# Substitutions in a minibinder against a CARD domain-containing protein

The target is a CARD domain-containing protein from Percomorphaceae.

Target sequence: MAGMELRRVASQFVVKASGAVLHQLLDRLLEDGVLKDEERYSIRKEMLTRASKARRLIDCVIKKGHTASKKLIDHLQKIDPVLHHELGLTSAQPGMSGLSCDPNLLEEPRSSADH

Starting binder sequence: SYYYYAYAVKEQIKDAELLLEVLEKDPSKKKLKEELEKLYQKIIKKYEEVKNGIVNEEEIKELAKEVNKIHDRYLN

This is the structural model for those sequences.
């Protein structure tokens, strides 16, 4: 699930995301309607560090659900494909991932039970 | 309300602690870690001031800028 992927990589994202990446993500998510303007304003406050802004963005998007989280991951791939790769975000490739019905997600109980 | 200022400084503490953990793992960044430890103590003191009702918004903004400068030096 995209929200679980974002939670998994949150600390690395917070450390590695540049101010430019954050600005572009905020703009794209506002254009998508994922964020409202008061949410973007709340994230960009000058008393917060860049790391805090990144964490607030991640937390906000995760709370909005799977579709919002997937949009952030897709935007990140376009904005900073190197960072996207470094984070190991594989669920952000739905066209490629037509094959990624996440076989590990289900952990086939039948395979275990055959023993 | 002063909750907002306390929240902002608490978030700065959290970010400094995260960066200290990252710098701990890289011996080549020992001097940068020492600089961040000094800044961390300044942020802790600011948090105590805010908890006691002493708020200076510009000083809180400057601390955030100092954290960002150290963060940038780590990334570059």
């Amino acid at each position: 699930m995209a929200g679980m992927e974002l939670r998994r990589v949150a600390s690395q994202f917070v450390v590695k995301a540049s101010g430019a990446v954050l600005h572009q993500l905020l703009d794209r998510l506002l254009e998508d309607g994922v964020l409202k303007d008061e949410e973007r304003y709340s994230i960009r406050k000058e008393m917060l560090t860049r790391a805090s802004k990144a964490r607030r963005l991640i937390d906000c998007v995760i709370k909005k659900g799977h579709t919002a989280s997937k949009k952030l991951i897709d935007h990140l791939q376009k904005i900073d494909p190197v960072l996207h790769h470094e984070l190991g975000l594989t669920s952000a490739q739905p066209g490629m991932s037509g094959l990624s019905c996440d076989p590990n997600l289900l952990e086939e109980p039948r395979s275990s039970a055959d023993h | 309300s002063y909750y907002y200022y306390a929240y902002a400084v608490k978030e700065q503490i959290k970010d400094a602690e995260l960066l200290l953990e990252v710098l701990e793992k890289d011996p080549s960044k020992k001097k940068l870690k020492e600089e961040l430890e000094k800044l961390y103590q300044k942020i802790i003191k600011k948090y105590e001031e805010v908890k006691n009702g002493i708020v200076n918004e510009e000083e809180i903004k400057e601390l955030a800028k100092e954290v960002n400068k150290i963060h940038d030096r780590y990334l570059n």

All structures and outcomes described here come from computation rather than measurement.

## 1. H71D

The substitution H71D, in binder helix 3, is predicted to diminish binding. H71 rests against target V15 and hydrogen-bonds to its backbone, whereas D71 forms a salt bridge with target R50, which loses its pairing with binder D72. Other contacts also shift, but the lost hold on V15 is a likely cost. The starting design remains the running best.

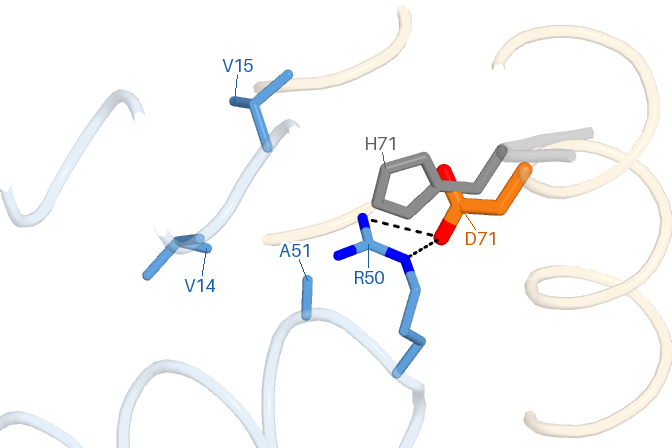
H71D with target V14, V15, R50 and A51, showing the old side chain in gray, the new one in orange and target residues in blue. Each close-up shows one of several predicted models, with close polar atoms joined by dashes; the discussion ignores those that don't recur across predictions.

## 2. V67T

V67T, in helix 3, leaves predicted affinity essentially unchanged and is not kept. Threonine resembles valine in size and branching, and both lie against target T49.

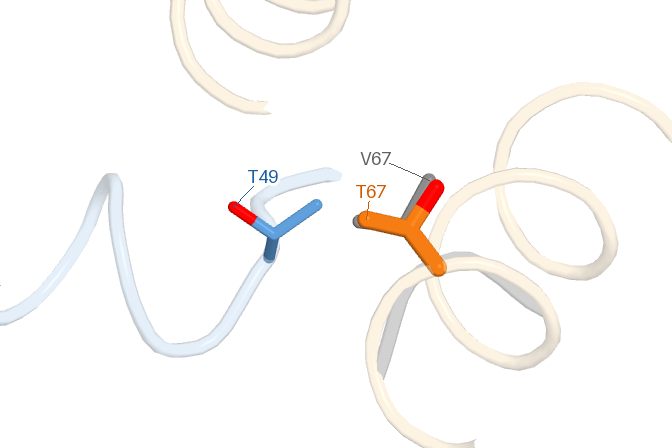
V67T with target T49.

## 3. H71E

The H71E mutant is expected to be a weaker binder than the running best and is dropped. Like aspartate, glutamate gives up the contacts with target V15 and replaces binder D72 as the partner of target R50. Binder K14 also loses its packing against target R55. The longer acid apparently only relocates a salt bridge, with nothing to compensate at V15.

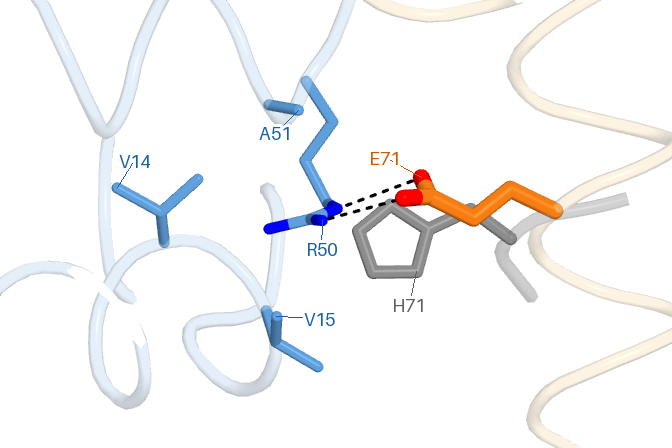
H71E with target V14, V15, R50 and A51.

## 4. E57Q

The predicted effect of E57Q, in helix 3, is neutral, and E57 stays. Glutamate only grazes target M47, while glutamine makes fuller contact, seemingly too little to matter.

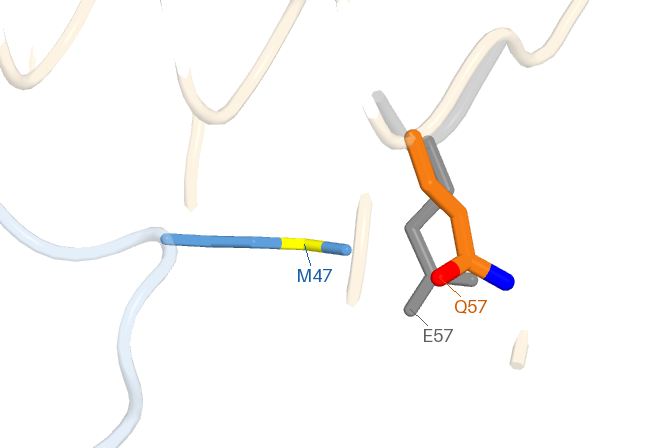
E57Q with target M47.

## 5. L18E

Predicted affinity is lower with L18E, in helix 1, so leucine is retained. Nonpolar contact with target V14 and V15 gives way to a salt bridge with target R55. In this design, the new charge pair may not make up for uncovering the valines.

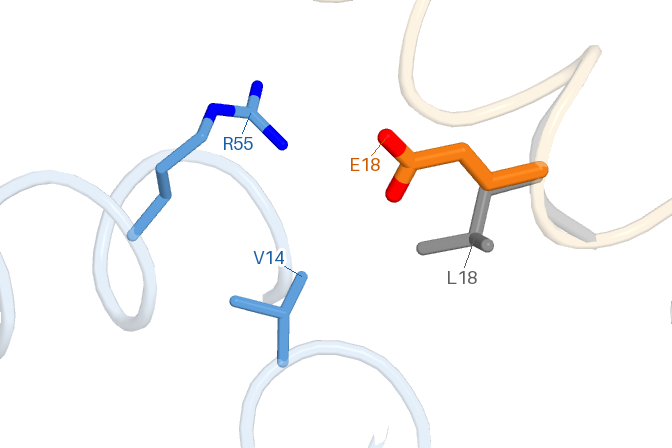
L18E with target V14 and R55, with the old binder superimposed on the new pose.

## 6. L75V

L75V, near the end of helix 3, is predicted to diminish binding and is discarded. Both side chains only brush target V15, K16 and R50, so the contacts do not explain the result.

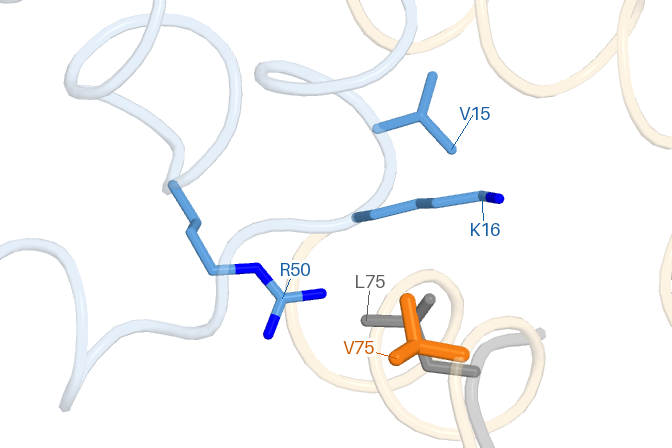
L75V with target V15, K16 and R50.

## 7. A64Y

The A64Y mutant is expected to be a much weaker binder and is rejected. A64, in helix 3, sits against target T49. The mutant cannot be placed reliably on the target, so its contacts are unknown, but a tyrosine ring may be too large for a space that suits a methyl group.

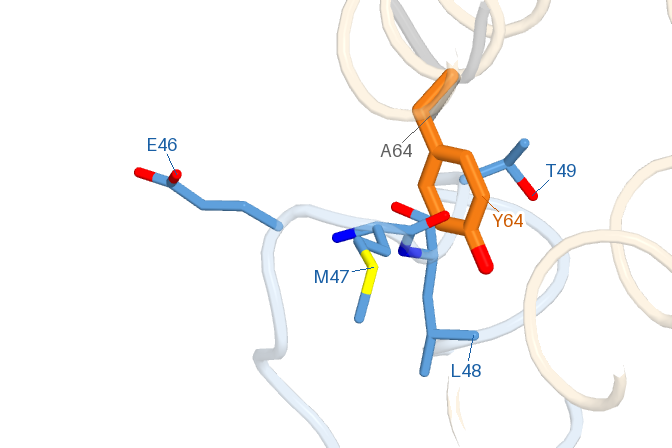
A64Y superimposed on the earlier design's pose, with target E46, M47, L48 and T49.

## 8. A8M

A8M, in helix 1, is predicted to boost binding. Alanine scarcely reaches target M47 and L48, whereas methionine lies against both and against target K45. Binder Y4 loses contact with K45, and binder D15 gains packing against target T49. The long, flexible side chain probably fills unused space beside the target loop. This mutant becomes the running best.

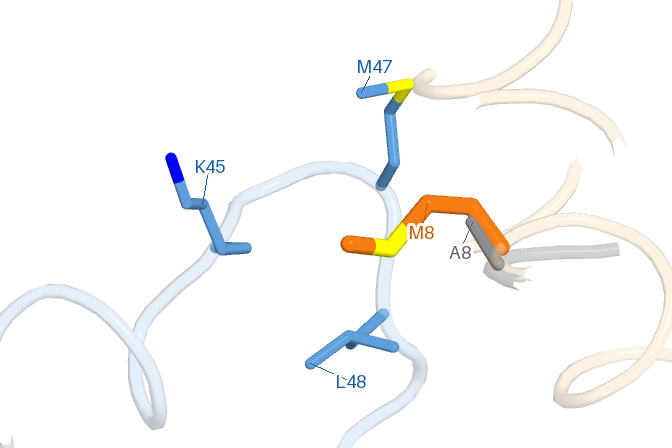
A8M with target K45, M47 and L48.

## 9. H71E

With A8M in place, the predicted effect of H71E is strongly negative, and histidine stays. Here H71 touches target V15 and R50, hydrogen-bonding to R50 and to the backbone of V15. E71 offers only a salt bridge with R50. Binder Y7, E11 and D15 also lose interactions with target R56, L48 and S52, respectively, suggesting that the disturbance spreads to helix 1.

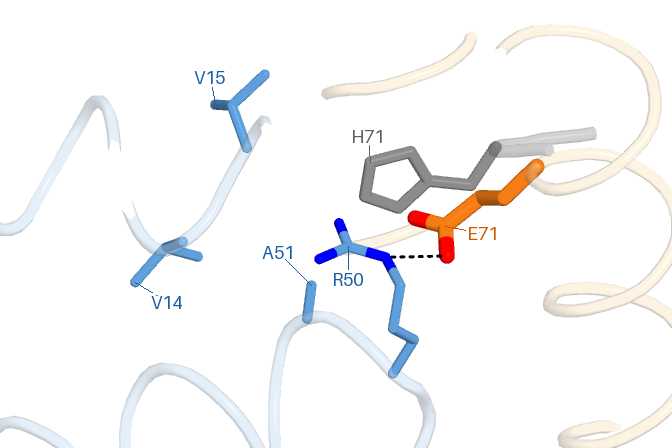
H71E with target V14, V15, R50 and A51.

## 10. N68V

Predicted affinity is far lower with N68V, in helix 3, which is not kept. N68 lies against target T49 and R50 and hydrogen-bonds to the backbone of R50. No trustworthy model of the mutant complex emerges, but a valine side chain cannot form that bond, which plausibly contributes to the drop.

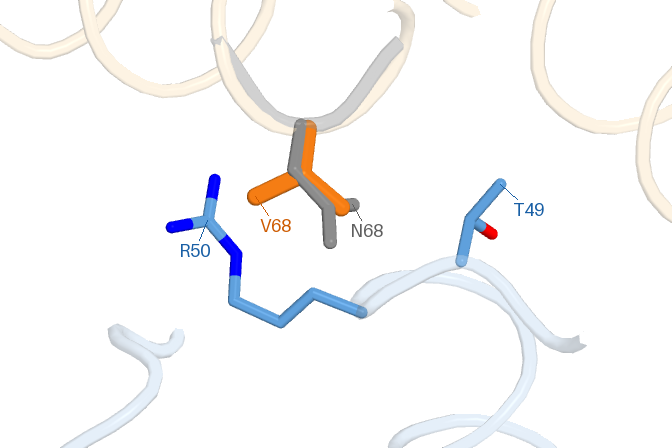
N68V superimposed on the earlier design's pose, with target T49 and R50.

## 11. V67I

V67I makes no appreciable difference to predicted binding and is set aside. Isoleucine preserves the contact with target T49, although binder Q12 loses contact with T49 and binder H71 with target R50. Together with V67T, this suggests that position 67 tolerates different β-branched side chains.

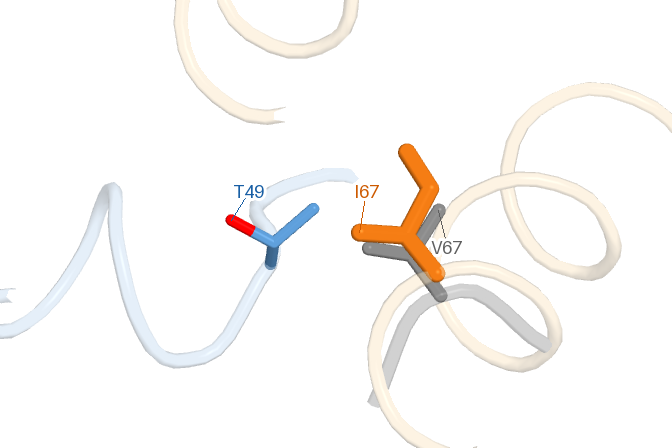
V67I with target T49.

## 12. L18E

On the A8M background, the L18E mutant is expected to bind about as well as the running best and is not adopted. Glutamate again pairs with target R55. The leucine it replaces now rests on target V15 without V14, so there may be less to lose than in mutant 5.

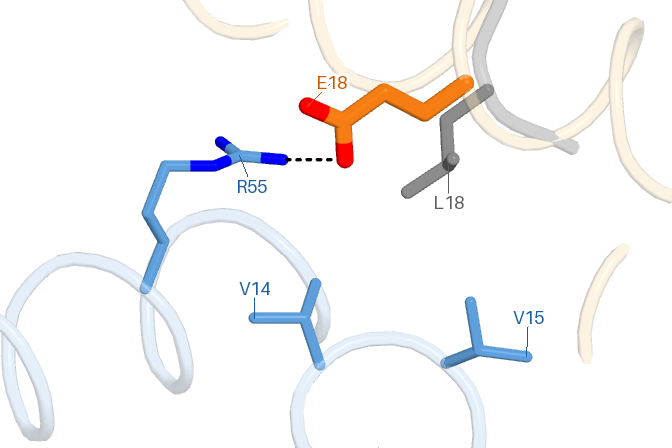
L18E with target V14, V15 and R55.

## 13. K61R

K61R, in helix 3, has a negative predicted effect, and lysine is retained. Both residues contact target E46 and M47, but only lysine forms a salt bridge with E46. Binder E57 also loses contact with M47. Although the charge is conserved, the broader guanidinium group may fit this site less well.

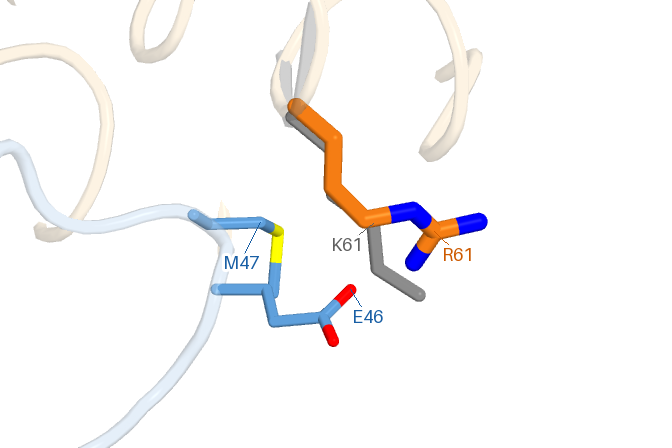
K61R with target E46 and M47.

## 14. E11Q

Predicted affinity is higher with E11Q, in helix 1. Glutamine keeps the contact with target L48 but gives up the salt bridge with target R55, so the contacts alone do not explain the gain. A neutral amide may be easier than a carboxylate to shield from water beside leucine. E11Q joins A8M in the running best.

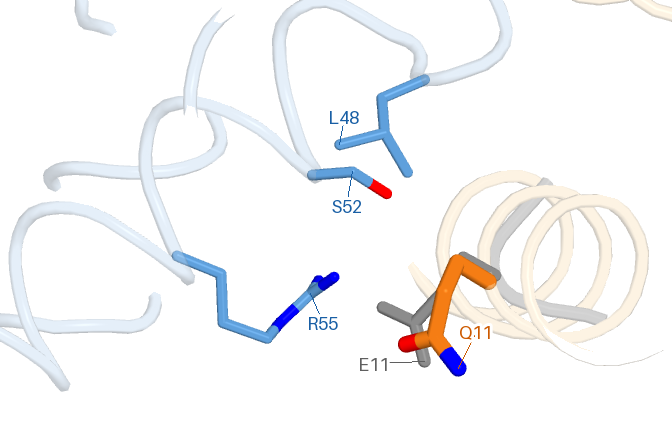
E11Q with target L48, S52 and R55.

## 15. H71E

Added to A8M and E11Q, H71E is predicted to diminish binding sharply and is rejected. Glutamate leans on target R50 and pairs with its charge, but the packing and backbone hydrogen bond at target V15 again disappear. Elsewhere, binder A64 gains contact with target M47, and binder Q11 parts from target L48. Every acidic substitution at position 71 loses V15, which points to that contact as an anchor.

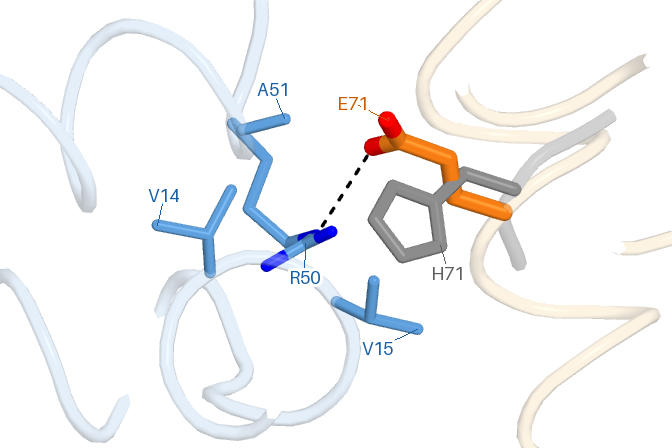
H71E with target V14, V15, R50 and A51.

## 16. Q12M

The Q12M mutant is expected to be a stronger binder and becomes the running best. Q12, in helix 1, hydrogen-bonds to the backbone of target M47, whereas methionine settles against target T49. Binder Q11, D15 and E57 lose packing against target L48, T49 and M47, respectively. A better nonpolar fit at T49 may outweigh these losses, though the contacts do not establish this.

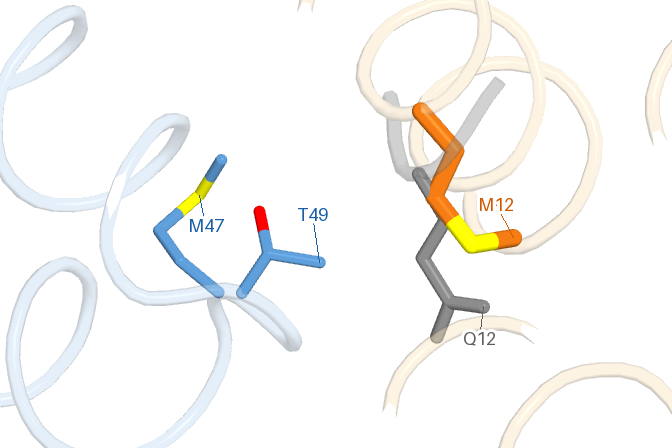
Q12M with target M47 and T49.

## Final design and target preferences

The overall best design carries A8M, E11Q and Q12M. Its interface is modelled with confidence, and its predicted affinity is much higher than that of the starting design.

Final binder sequence: SYYYYAYMVKQMIKDAELLLEVLEKDPSKKKLKEELEKLYQKIIKKYEEVKNGIVNEEEIKELAKEVNKIHDRYLN

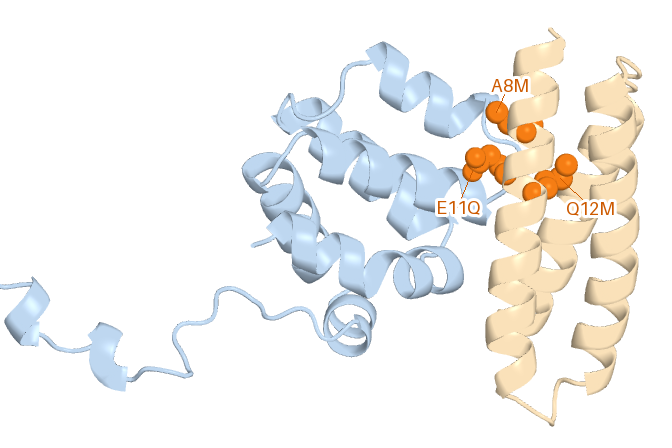
The final complex, with the target in pale blue, the binder in pale orange and the side chains changed by A8M, E11Q and Q12M as orange spheres.

The predictions favor long, nonpolar side chains facing the target loop from M47 to T49, as supplied by binder M8 and M12. At binder position 11 they favor neutral glutamine over glutamate, and Q11 hydrogen-bonds to target R55 in the final model. In helix 3, they favor a small residue at 64, asparagine at 68 to bond with the backbone of target R50, and histidine at 71 to cover target V15 and bond with its backbone.

Binder position 67 accepts valine, threonine or isoleucine. Lysine is favored over arginine at 61 and leucine over valine at 75, while leucine at 18 matches or outperforms glutamate, depending on the background. Binder D15 and D72 form modelled salt bridges with target R55 and R50, respectively, but neither is tested by substitution.

The predictions disfavor a bulky ring at binder position 64, valine at 68 and acids at 71. Although the target site is rich in arginine, no mutant that trades existing packing for a salt bridge to one of those arginines is predicted to bind more strongly.